Substitutions in a nanobody modelled against an actinomycete Rv3651-like N-terminal domain-containing protein

The target was an Rv3651-like N-terminal domain-containing protein from Actinomycetes.

Target sequence: MPEPVVLQKLLTGAVAAAIVEAGSDHVGGYVTLASEVASLRTPRQLLAAYGVDGAPEFADVVRFEQPRLATLARPGPAERPWQTFPSGFLLGDSLARVWVMGRTRYSYGAEYWRIRADGEQKCLSNYAGVARGWAGARQWRPPSPIVGTMARWRGGEFFADVRADLVLLSAITGDGPSGFEQVRPGAWVSTVPASECEIFERVFTAEVDGVPVRLLRRSASQARVLLLSDDPAEAEGIGATLVEPGVYEAIVETSRLANTQGVENQLTGAAE

Starting nanobody, numbered sequentially along the chain: EVQLVESGGGLVQAGGSLRLSCVASGIAVDSYWTAWYRQPPGNERDWVATITDEGTFYADSVKGRFTVSRDNAKNTLYLQMNSLEPEDTATYYCWDDLHEIWGQGTLVTVSS

The two are predicted to dock like this:
């Protein structure tokens, strides 16, 4: 059996804070295959692979299995400074590739590592699924039903963390479903066979002033949206800000959303 | 300016009541998760109560004594605190998940 694909994401300070301080389980943007970058053992080496100068005292990474519904794409053309980041780089005799991953949730068992200048690596946290969140984070951030894997099971819809032939279902509700265990107020879990689940991801897209976006979180009056391109001019035109390299987000009034469409991306060959 | 401002804190005797308010400006507090947290002196920030479109949720230590609500027309989140105990002494903060921001806090002191 082939080993699962393990990704490594280099964290900016803002993304690291989103995990440690806010408990965010959203992930996307630039990633590498962990096996292809295993020789990068210091902060300087990690930054250099992304074309960034510096030798900070530490660099933070997350190592996680590629989520089943997550897609990897090659980085775009090198027109912008970040776009000059190669689609791959040489580490000795090996080619290491950089991918762009679509926004989703971290897989169960994702590990947050701190790598220090002296080469020491320390696992600071792990992700235990939607309901339990990141170990030791200062708060638990509630999930978004329009980002990451969901499951239908016995007529209900749940947040889902796929674990080989099992799915950890999570319900976010005041009164938990029958047979579920409460793991925090308002969050309930049950582990079921993956073969009993329809596994999917629900994605909403729209336009803001003609610019294509994806919805990440919403309220009655506002939405947090992800720019579907990496074009700074489009980002400026809709008031989006750079939240990490290659990733622009905005908070917009829902009245500015046009042509909202929803799709469900199904996991083919569930339980594989 | 985008901010959340808590008010209504103060000194109260055990068994008393307070109502905290969190008024938002430049943003709306109608997101799926808006919540109250508290930080007791010398301790970590603890979750207190959350309001969502599907219901309200409370930490075990405050269940039955505290009620969270919101008034979207006034852009305000409320925390009604009854039967206050000295262990409820803390700085109370509101949190808005959509915008990922905290308020500056309001101090509640419960004397025995």
């Amino acid at each position: 059996m082939p080993e699962p694909v393990v990704l490594q994401k280099l964290l900016t300070g803002a993304v690291a804070a989103a995990i440690v301080e806010a408990g965010s389980d959203h992930v996307g943007g630039y990633v590498t295959l962990a096996s292809e970058v295993a020789s990068l053992r210091t902060p300087r080496q990690l930054l250099a692979a992304y074309g960034v100068d510096g030798a900070p005292e530490f660099a933070d990474v997350v190592r996680f299995e590629q989520p089943r519904l997550a897609t990897l794409a090659r980085p775009g053309p090198a027109e912008r400074p970040w776009q000059t980041f190669p689609s791959g780089f040489l580490l000795g005799d090996s080619l290491a590739r950089v991918w762009v991953m679509g926004r989703t949730r971290y897989s169960y068992g994702a590990e947050y590592w701190r790598i220090r200048a002296d080469g020491e690596q320390k696992c600071l946290s792990n992700y235990a699924g939607v309901a339990r969140g990141w170990a030791g984070a200062r708060q638990w951030r509630p999930p978004s039903p329009i980002v990451g894997t969901m499951a239908r099971w016995r007529g209900g819809e749940f947040f889902a963390d796929v674990r080989a032939d099992l799915v950890l279902l999570s319900a976010i509700t005041g009164d938990g479903p029958s047979g579920f265990e409460q793991v925090r107020p308002g969050a309930w879990v049950s582990t079921v066979p993956a073969s009993e689940c329809e596994i999917f991801e629900r994605v909403f897209t729209a336009e803001v002033d003609g610019v294509p976006v994806r919805l990440l979180r919403r309220s009655a009056s506002q939405a947090r949206v992800l720019l579907l391109s990496d074009d700074p001019a489009e980002a400026e035109g809709i008031g989006a800000t750079l939240v990490e390299p290659g990733v622009y987000e905005a908070i917009v009034e829902t009245s500015r959303l046009a042509n909202t469409q929803g799709v469900e991306n199904q996991l083919t060959g569930a339980a594989e | 300016e985008v901010q959340l401002v808590e008010s209504g804190g103060g000194l109260v005797q055990a068994g008393g009541s307070l109502r905290l308010s969190c008024v938002a400006s430049g943003i709306a507090v109608d997101s799926y998760w808006t919540a109250w947290y508290r930080q007791p002196p010398g301790n970590e920030r603890d979750w207190v109560a959350t309001i969502t479109d599907e219901g309200t949720f409370y930490a075990d230590s405050v269940k039955g004594r505290f009620t969270v609500s919101r008034d979207n027309a006034k852009n305000t989140l409320y925390l009604q605190m009854n039967s206050l105990e000295p262990e409820d002494t803390a700085t109370y903060y509101c949190w808005d998940d959509l915008h990922e921001i905290w308020g500056q806090g309001t101090l509640v002191t419960v004397s025995s």

All structures and binding outcomes described here were computational predictions, not measurements.

The first candidate carried S31N/D97V/L98K, spanning CDR1 and CDR3. The starting design could not be docked reliably, so the original residues had no assignable contacts. The candidate was predicted to bind more loosely than the start. Its placement was also uncertain, leaving the loss unexplained.

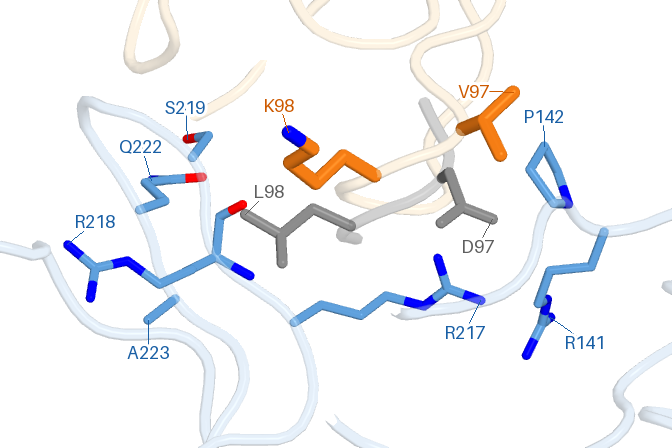
L98K and D97V are shown near target Arg141, Arg217 and Gln222, with old side chains gray, new ones orange and target residues blue. Each close-up shows one of several predicted models, with close polar atoms joined by dashes; the text follows the consensus of the predictions, so the two can differ.

When D97T/L98I was introduced at the same CDR3 positions of the starting design, the predicted complex was weaker. Again no dependable binding mode emerged. Both candidates had removed the charge of Asp97, a possible cost, although neither tested it alone.

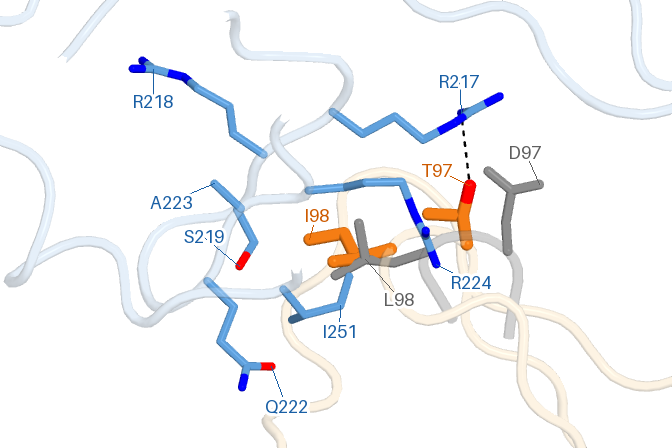
L98I and D97T are shown near target Arg217, Gln222 and Arg224.

V29L lengthened a hydrophobic CDR1 side chain in the starting design. The resulting complex was predicted to be tighter, and this candidate became the incumbent. The nanobody now adopted a defined position, yet Leu29 made no persistent target contact. It may have acted indirectly by settling the loop.

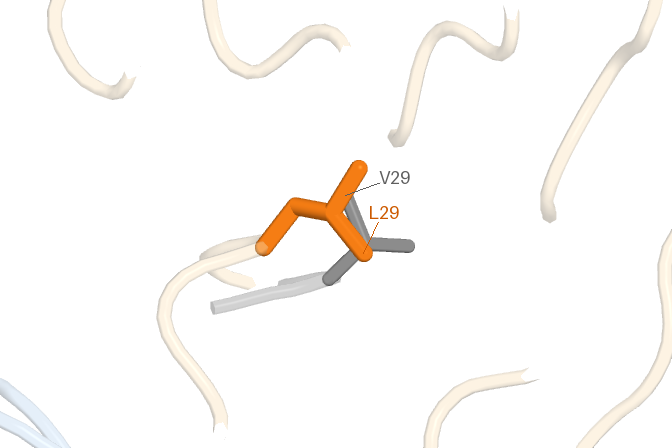
The V29L site is shown, with no target residue near enough to be drawn.

D97E extended the nanobody's Asp97, which in the incumbent formed salt bridges with target Arg141 and Arg217, packed against Arg217 and hydrogen-bonded through the backbone to Arg141. The candidate was predicted to be a looser binder and could not be placed reliably. Since the charge was retained, side-chain length probably mattered.

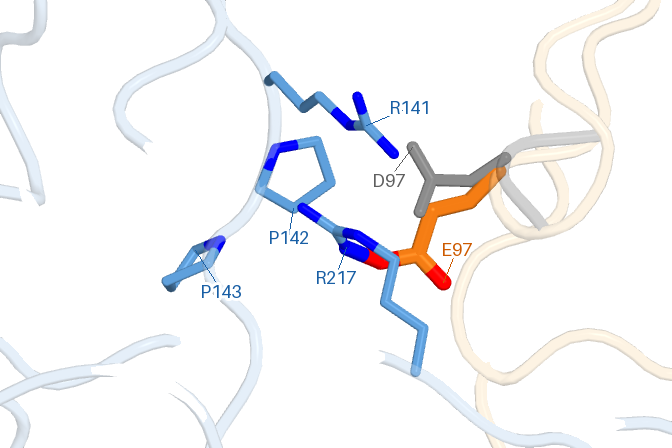
D97E is shown near target Arg141 and Arg217.

D30N/S31A altered CDR1, where Asp30 hydrogen-bonded to target Ser219 and to the side chain and backbone of Ser221, while Ser31 only grazed Ser219. When the pair was introduced, the predicted complex was much weaker, with no well-defined orientation. A neutral amide may have accepted these hydrogen bonds less well than a carboxylate, though S31A could also have contributed.

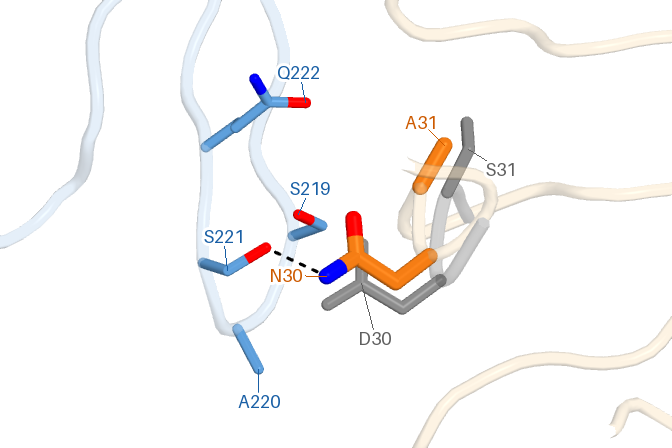
D30N and S31A are shown near target Ser219 and Ser221.

W33V/A59I replaced Trp33 of CDR1, which lay against target Pro142 and Ile172, and Ala59 of CDR2, which brushed Pro185. The complex was predicted to be much tighter, and both substitutions were kept. Val33 retained only the Pro142 contact, and Ile59 had no lasting partner. Elsewhere, the nanobody's Tyr37 gained packing and a hydrogen bond with target Gln139, and its Phe57 gained packing on Pro185. The nanobody may have seated itself better, but neither substitution could be credited alone.

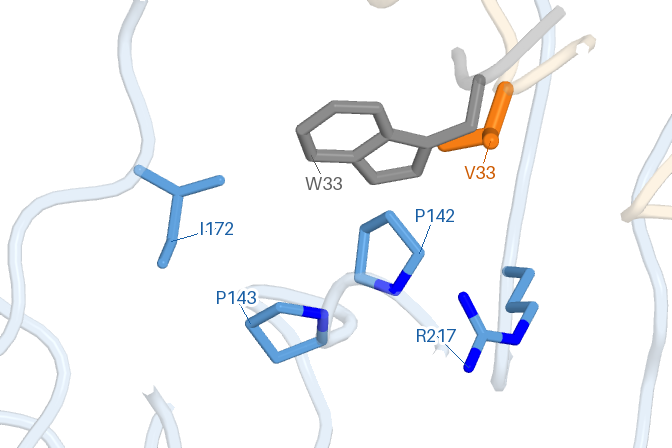
W33V is shown near target Pro142 and Ile172.

V33K/T56S changed Val33, which rested on target Pro142, and Thr56 of CDR2, which lightly touched Gly174. The candidate was predicted to bind far more loosely than the incumbent and lacked a reliable docking position. Lysine was plausibly a poor partner for a nonpolar proline ring next to target Arg141, although its effect was not separated from that of T56S.

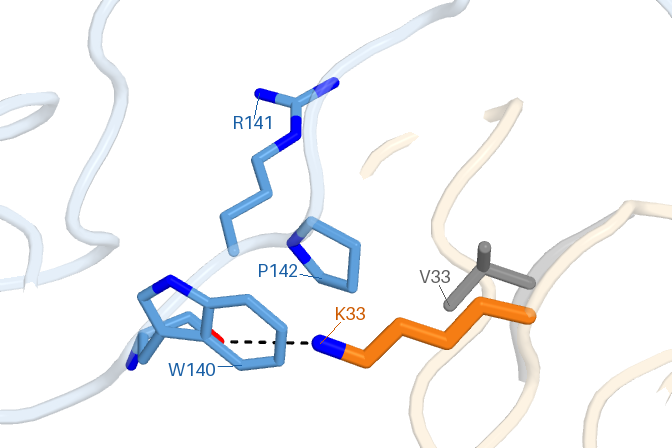
V33K is shown near target Trp140, Arg141 and Pro142.

G55S added a side chain at a CDR2 position that had no consistent target contact. When it was introduced, the predicted complex was tighter, and the candidate became the incumbent. Ser55 hydrogen-bonded to the backbone of target Gly174, which apparently outweighed the loss of the bond between the nanobody's Tyr37 and target Gln139. A small hydroxyl side chain is well suited to reaching an exposed loop backbone.

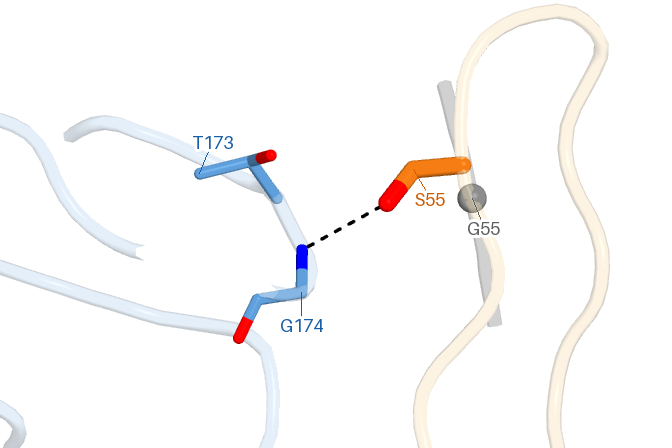
G55S is shown near target Thr173 and Gly174.

Y32E/V33Y/S55G replaced Tyr32, which grazed target Arg218 and Ser219, Val33 on Pro142, and Ser55 with its bond to Gly174. The complex was predicted to be far looser than the incumbent's. Glu32 only brushed Pro145 and Arg218, Tyr33 stayed on Pro142, and Gly55 lost the bond. New packing of the nanobody's Phe57, Asp97 and Leu98 on target Thr173, Arg141 and Ile251, respectively, did not compensate. Reverting Ser55 probably accounted for part of the loss, while the other effects could not be separated.

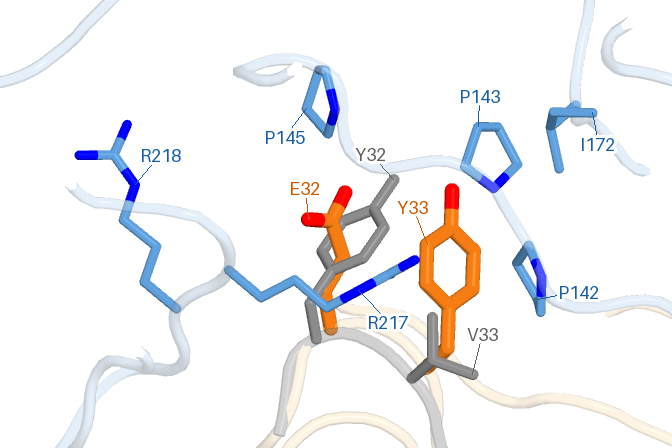
V33Y and Y32E are shown near target Pro142, Pro145 and Arg218.

A28T/F57Y/L98Q touched all three CDRs. Ala28 skimmed target Ser221 and Gln222, and Phe57 packed against Ile172, Pro185 and Gly186. Leu98 lay on the strand residues Arg217, Gln222, Ala223 and Arg224, with a backbone hydrogen bond to Arg224. The candidate was predicted to be a much looser binder, and its orientation was unresolved. Added polarity at the closely packed positions 57 and 98 was a plausible cause.

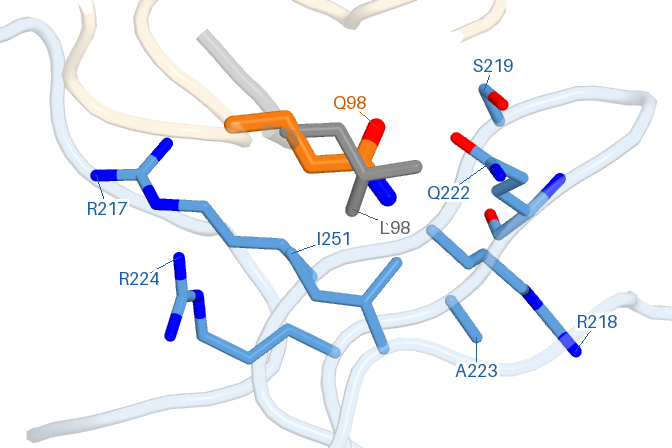
L98Q is shown near target Arg217, Gln222, Ala223 and Arg224.

D97E was tested again in the current incumbent, where Asp97 still bridged target Arg141 and Arg217 and had a backbone hydrogen bond to Arg141. With this substitution, the predicted complex was much weaker. Glu97 packed and paired with Arg217 but lost both links to Arg141, on which the nanobody's Trp95 now packed. The shorter aspartate appeared to position its charge better for engaging both arginines.

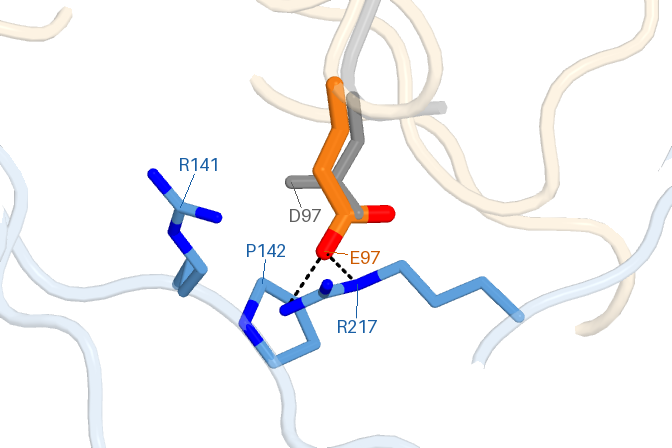
D97E is shown near target Arg141, Pro142 and Arg217.

V33Y/T34L/E54D replaced Val33, on target Pro142, together with Thr34 of CDR1 and Glu54 of CDR2, neither of which contacted the target consistently. The complex was predicted to be tighter, and all three substitutions were carried forward. Tyr33 kept the Pro142 packing and added a hydrogen bond to the Pro143 backbone, while Leu34 and Asp54 made no stable contact. That bond offered the most direct explanation, though indirect effects remained possible. The earlier loss with Tyr33, when this bond was absent, may therefore have reflected the accompanying substitutions.

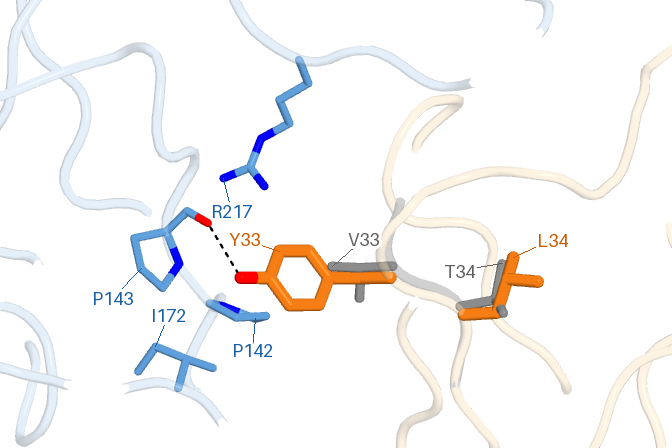
V33Y and T34L are shown near target Pro142 and Pro143.

D30L/S31Q/Y32W rebuilt part of CDR1. Asp30 hydrogen-bonded to target Ser219 and Ser221 and packed on Ser219, whereas Ser31 and Tyr32 made glancing contact with Ser219 and Arg218, respectively. The candidate was predicted to bind far more loosely and could not be positioned with confidence. Leucine could not reproduce the aspartate's hydrogen bonds, and its bulkier neighbors may have added crowding.

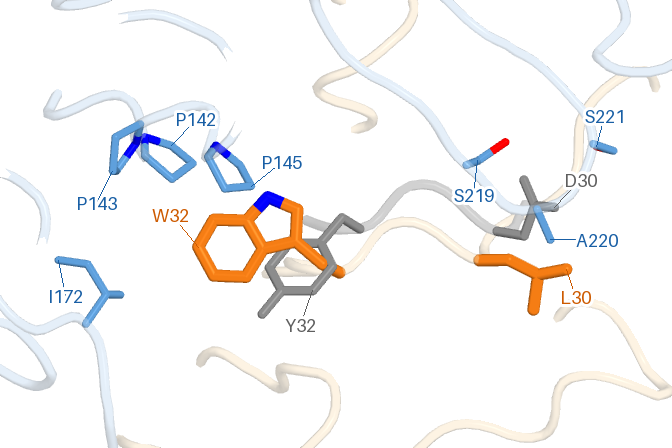
D30L and Y32W are shown near target Pro145, Ser219 and Ser221.

F57N removed the CDR2 aromatic ring that covered target Ile172, Gly174, Pro185 and Gly186. When it was introduced, the predicted complex was much weaker. Asn57 hydrogen-bonded to the Gly174 backbone but packed only on Gly186. The nanobody also lost the bonds from Tyr33 to Pro143 and from Ser55 to Gly174, along with Asp30's packing on Ser219. The ring thus seemed both to cover a nonpolar patch and to hold other contacts in place.

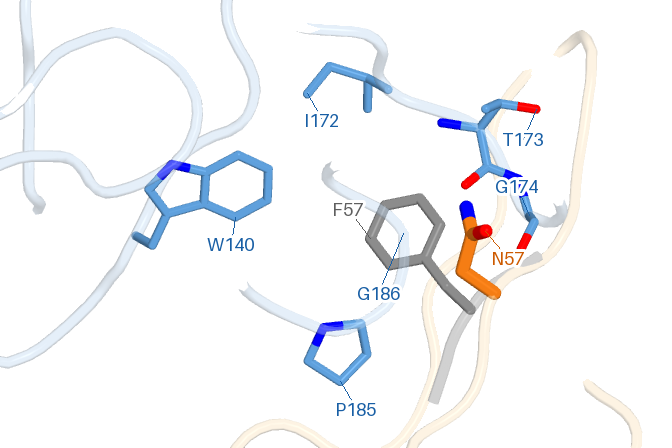
F57N is shown near target Ile172, Gly174, Pro185 and Gly186.

I27T/F57H/Y58L replaced the same Phe57, along with Ile27 of CDR1 and Tyr58 of CDR2, which grazed target Gln222 and Pro185, respectively. The complex was predicted to be far looser than the incumbent's. Thr27 gained a hydrogen bond to Gln222 and Leu58 still brushed Pro185, but His57 packed only on Gly186. Ser55's bond to Gly174 and Asp30's packing on Ser219 were again lost. The resemblance to F57N suggested that a smaller, more polar ring could not replace phenylalanine.

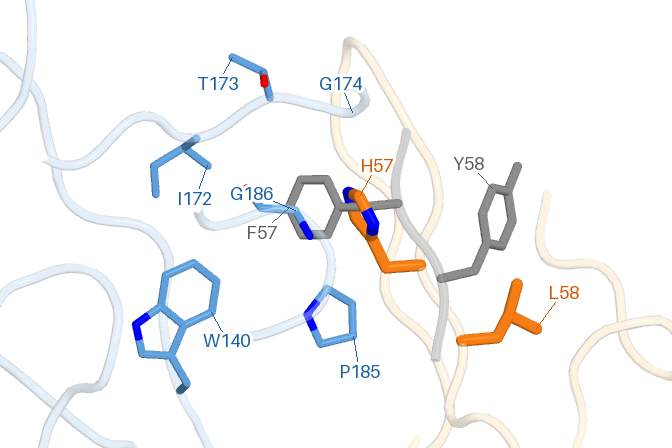
F57H and Y58L are shown near target Ile172, Pro185 and Gly186.

The best design overall was the V33Y/T34L/E54D candidate, which differed from the start by V29L/W33Y/T34L/E54D/G55S/A59I. It had a confidently modelled interface and was predicted to bind far more tightly than the starting nanobody.

Final sequence: EVQLVESGGGLVQAGGSLRLSCVASGIALDSYYLAWYRQPPGNERDWVATITDDSTFYIDSVKGRFTVSRDNAKNTLYLQMNSLEPEDTATYYCWDDLHEIWGQGTLVTVSS

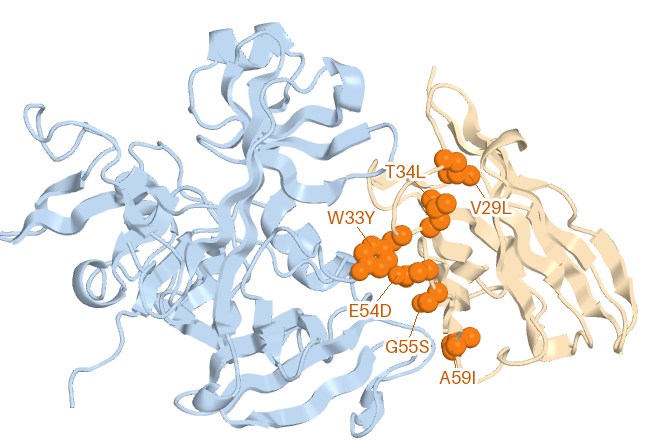
The final complex is shown with the target pale blue, the nanobody pale orange and side chains differing from the start as orange spheres.

The predictions favored a binder that met the target's arginines with acidic side chains: Asp97 against Arg141 and Arg217, Glu100 against Arg141 and Arg224, and framework Glu44 against Arg138. They favored nonpolar packing from Phe57 on the patch around Ile172 and Pro185, and from Leu98 on the strands bearing Arg217 and Arg224. The target's loops were best served by hydrogen bonds from Asp30 to Ser219 and Ser221, from Ser55 to the Gly174 backbone, and from Tyr33, resting on Pro142, to the Pro143 backbone. The nanobody's Tyr37 on Gln139, Trp47 on Pro185, and His99 on Gln222 and Ile251 completed the modelled interface but, like Glu44 and Glu100, were never varied. Leu29 helped without steady contact. The predictions most clearly disfavored lengthening Asp97 or replacing Phe57 with a polar residue. On the evidence of combined substitutions, they also argued against replacing Asp30 or Leu98 and against lysine at position 33.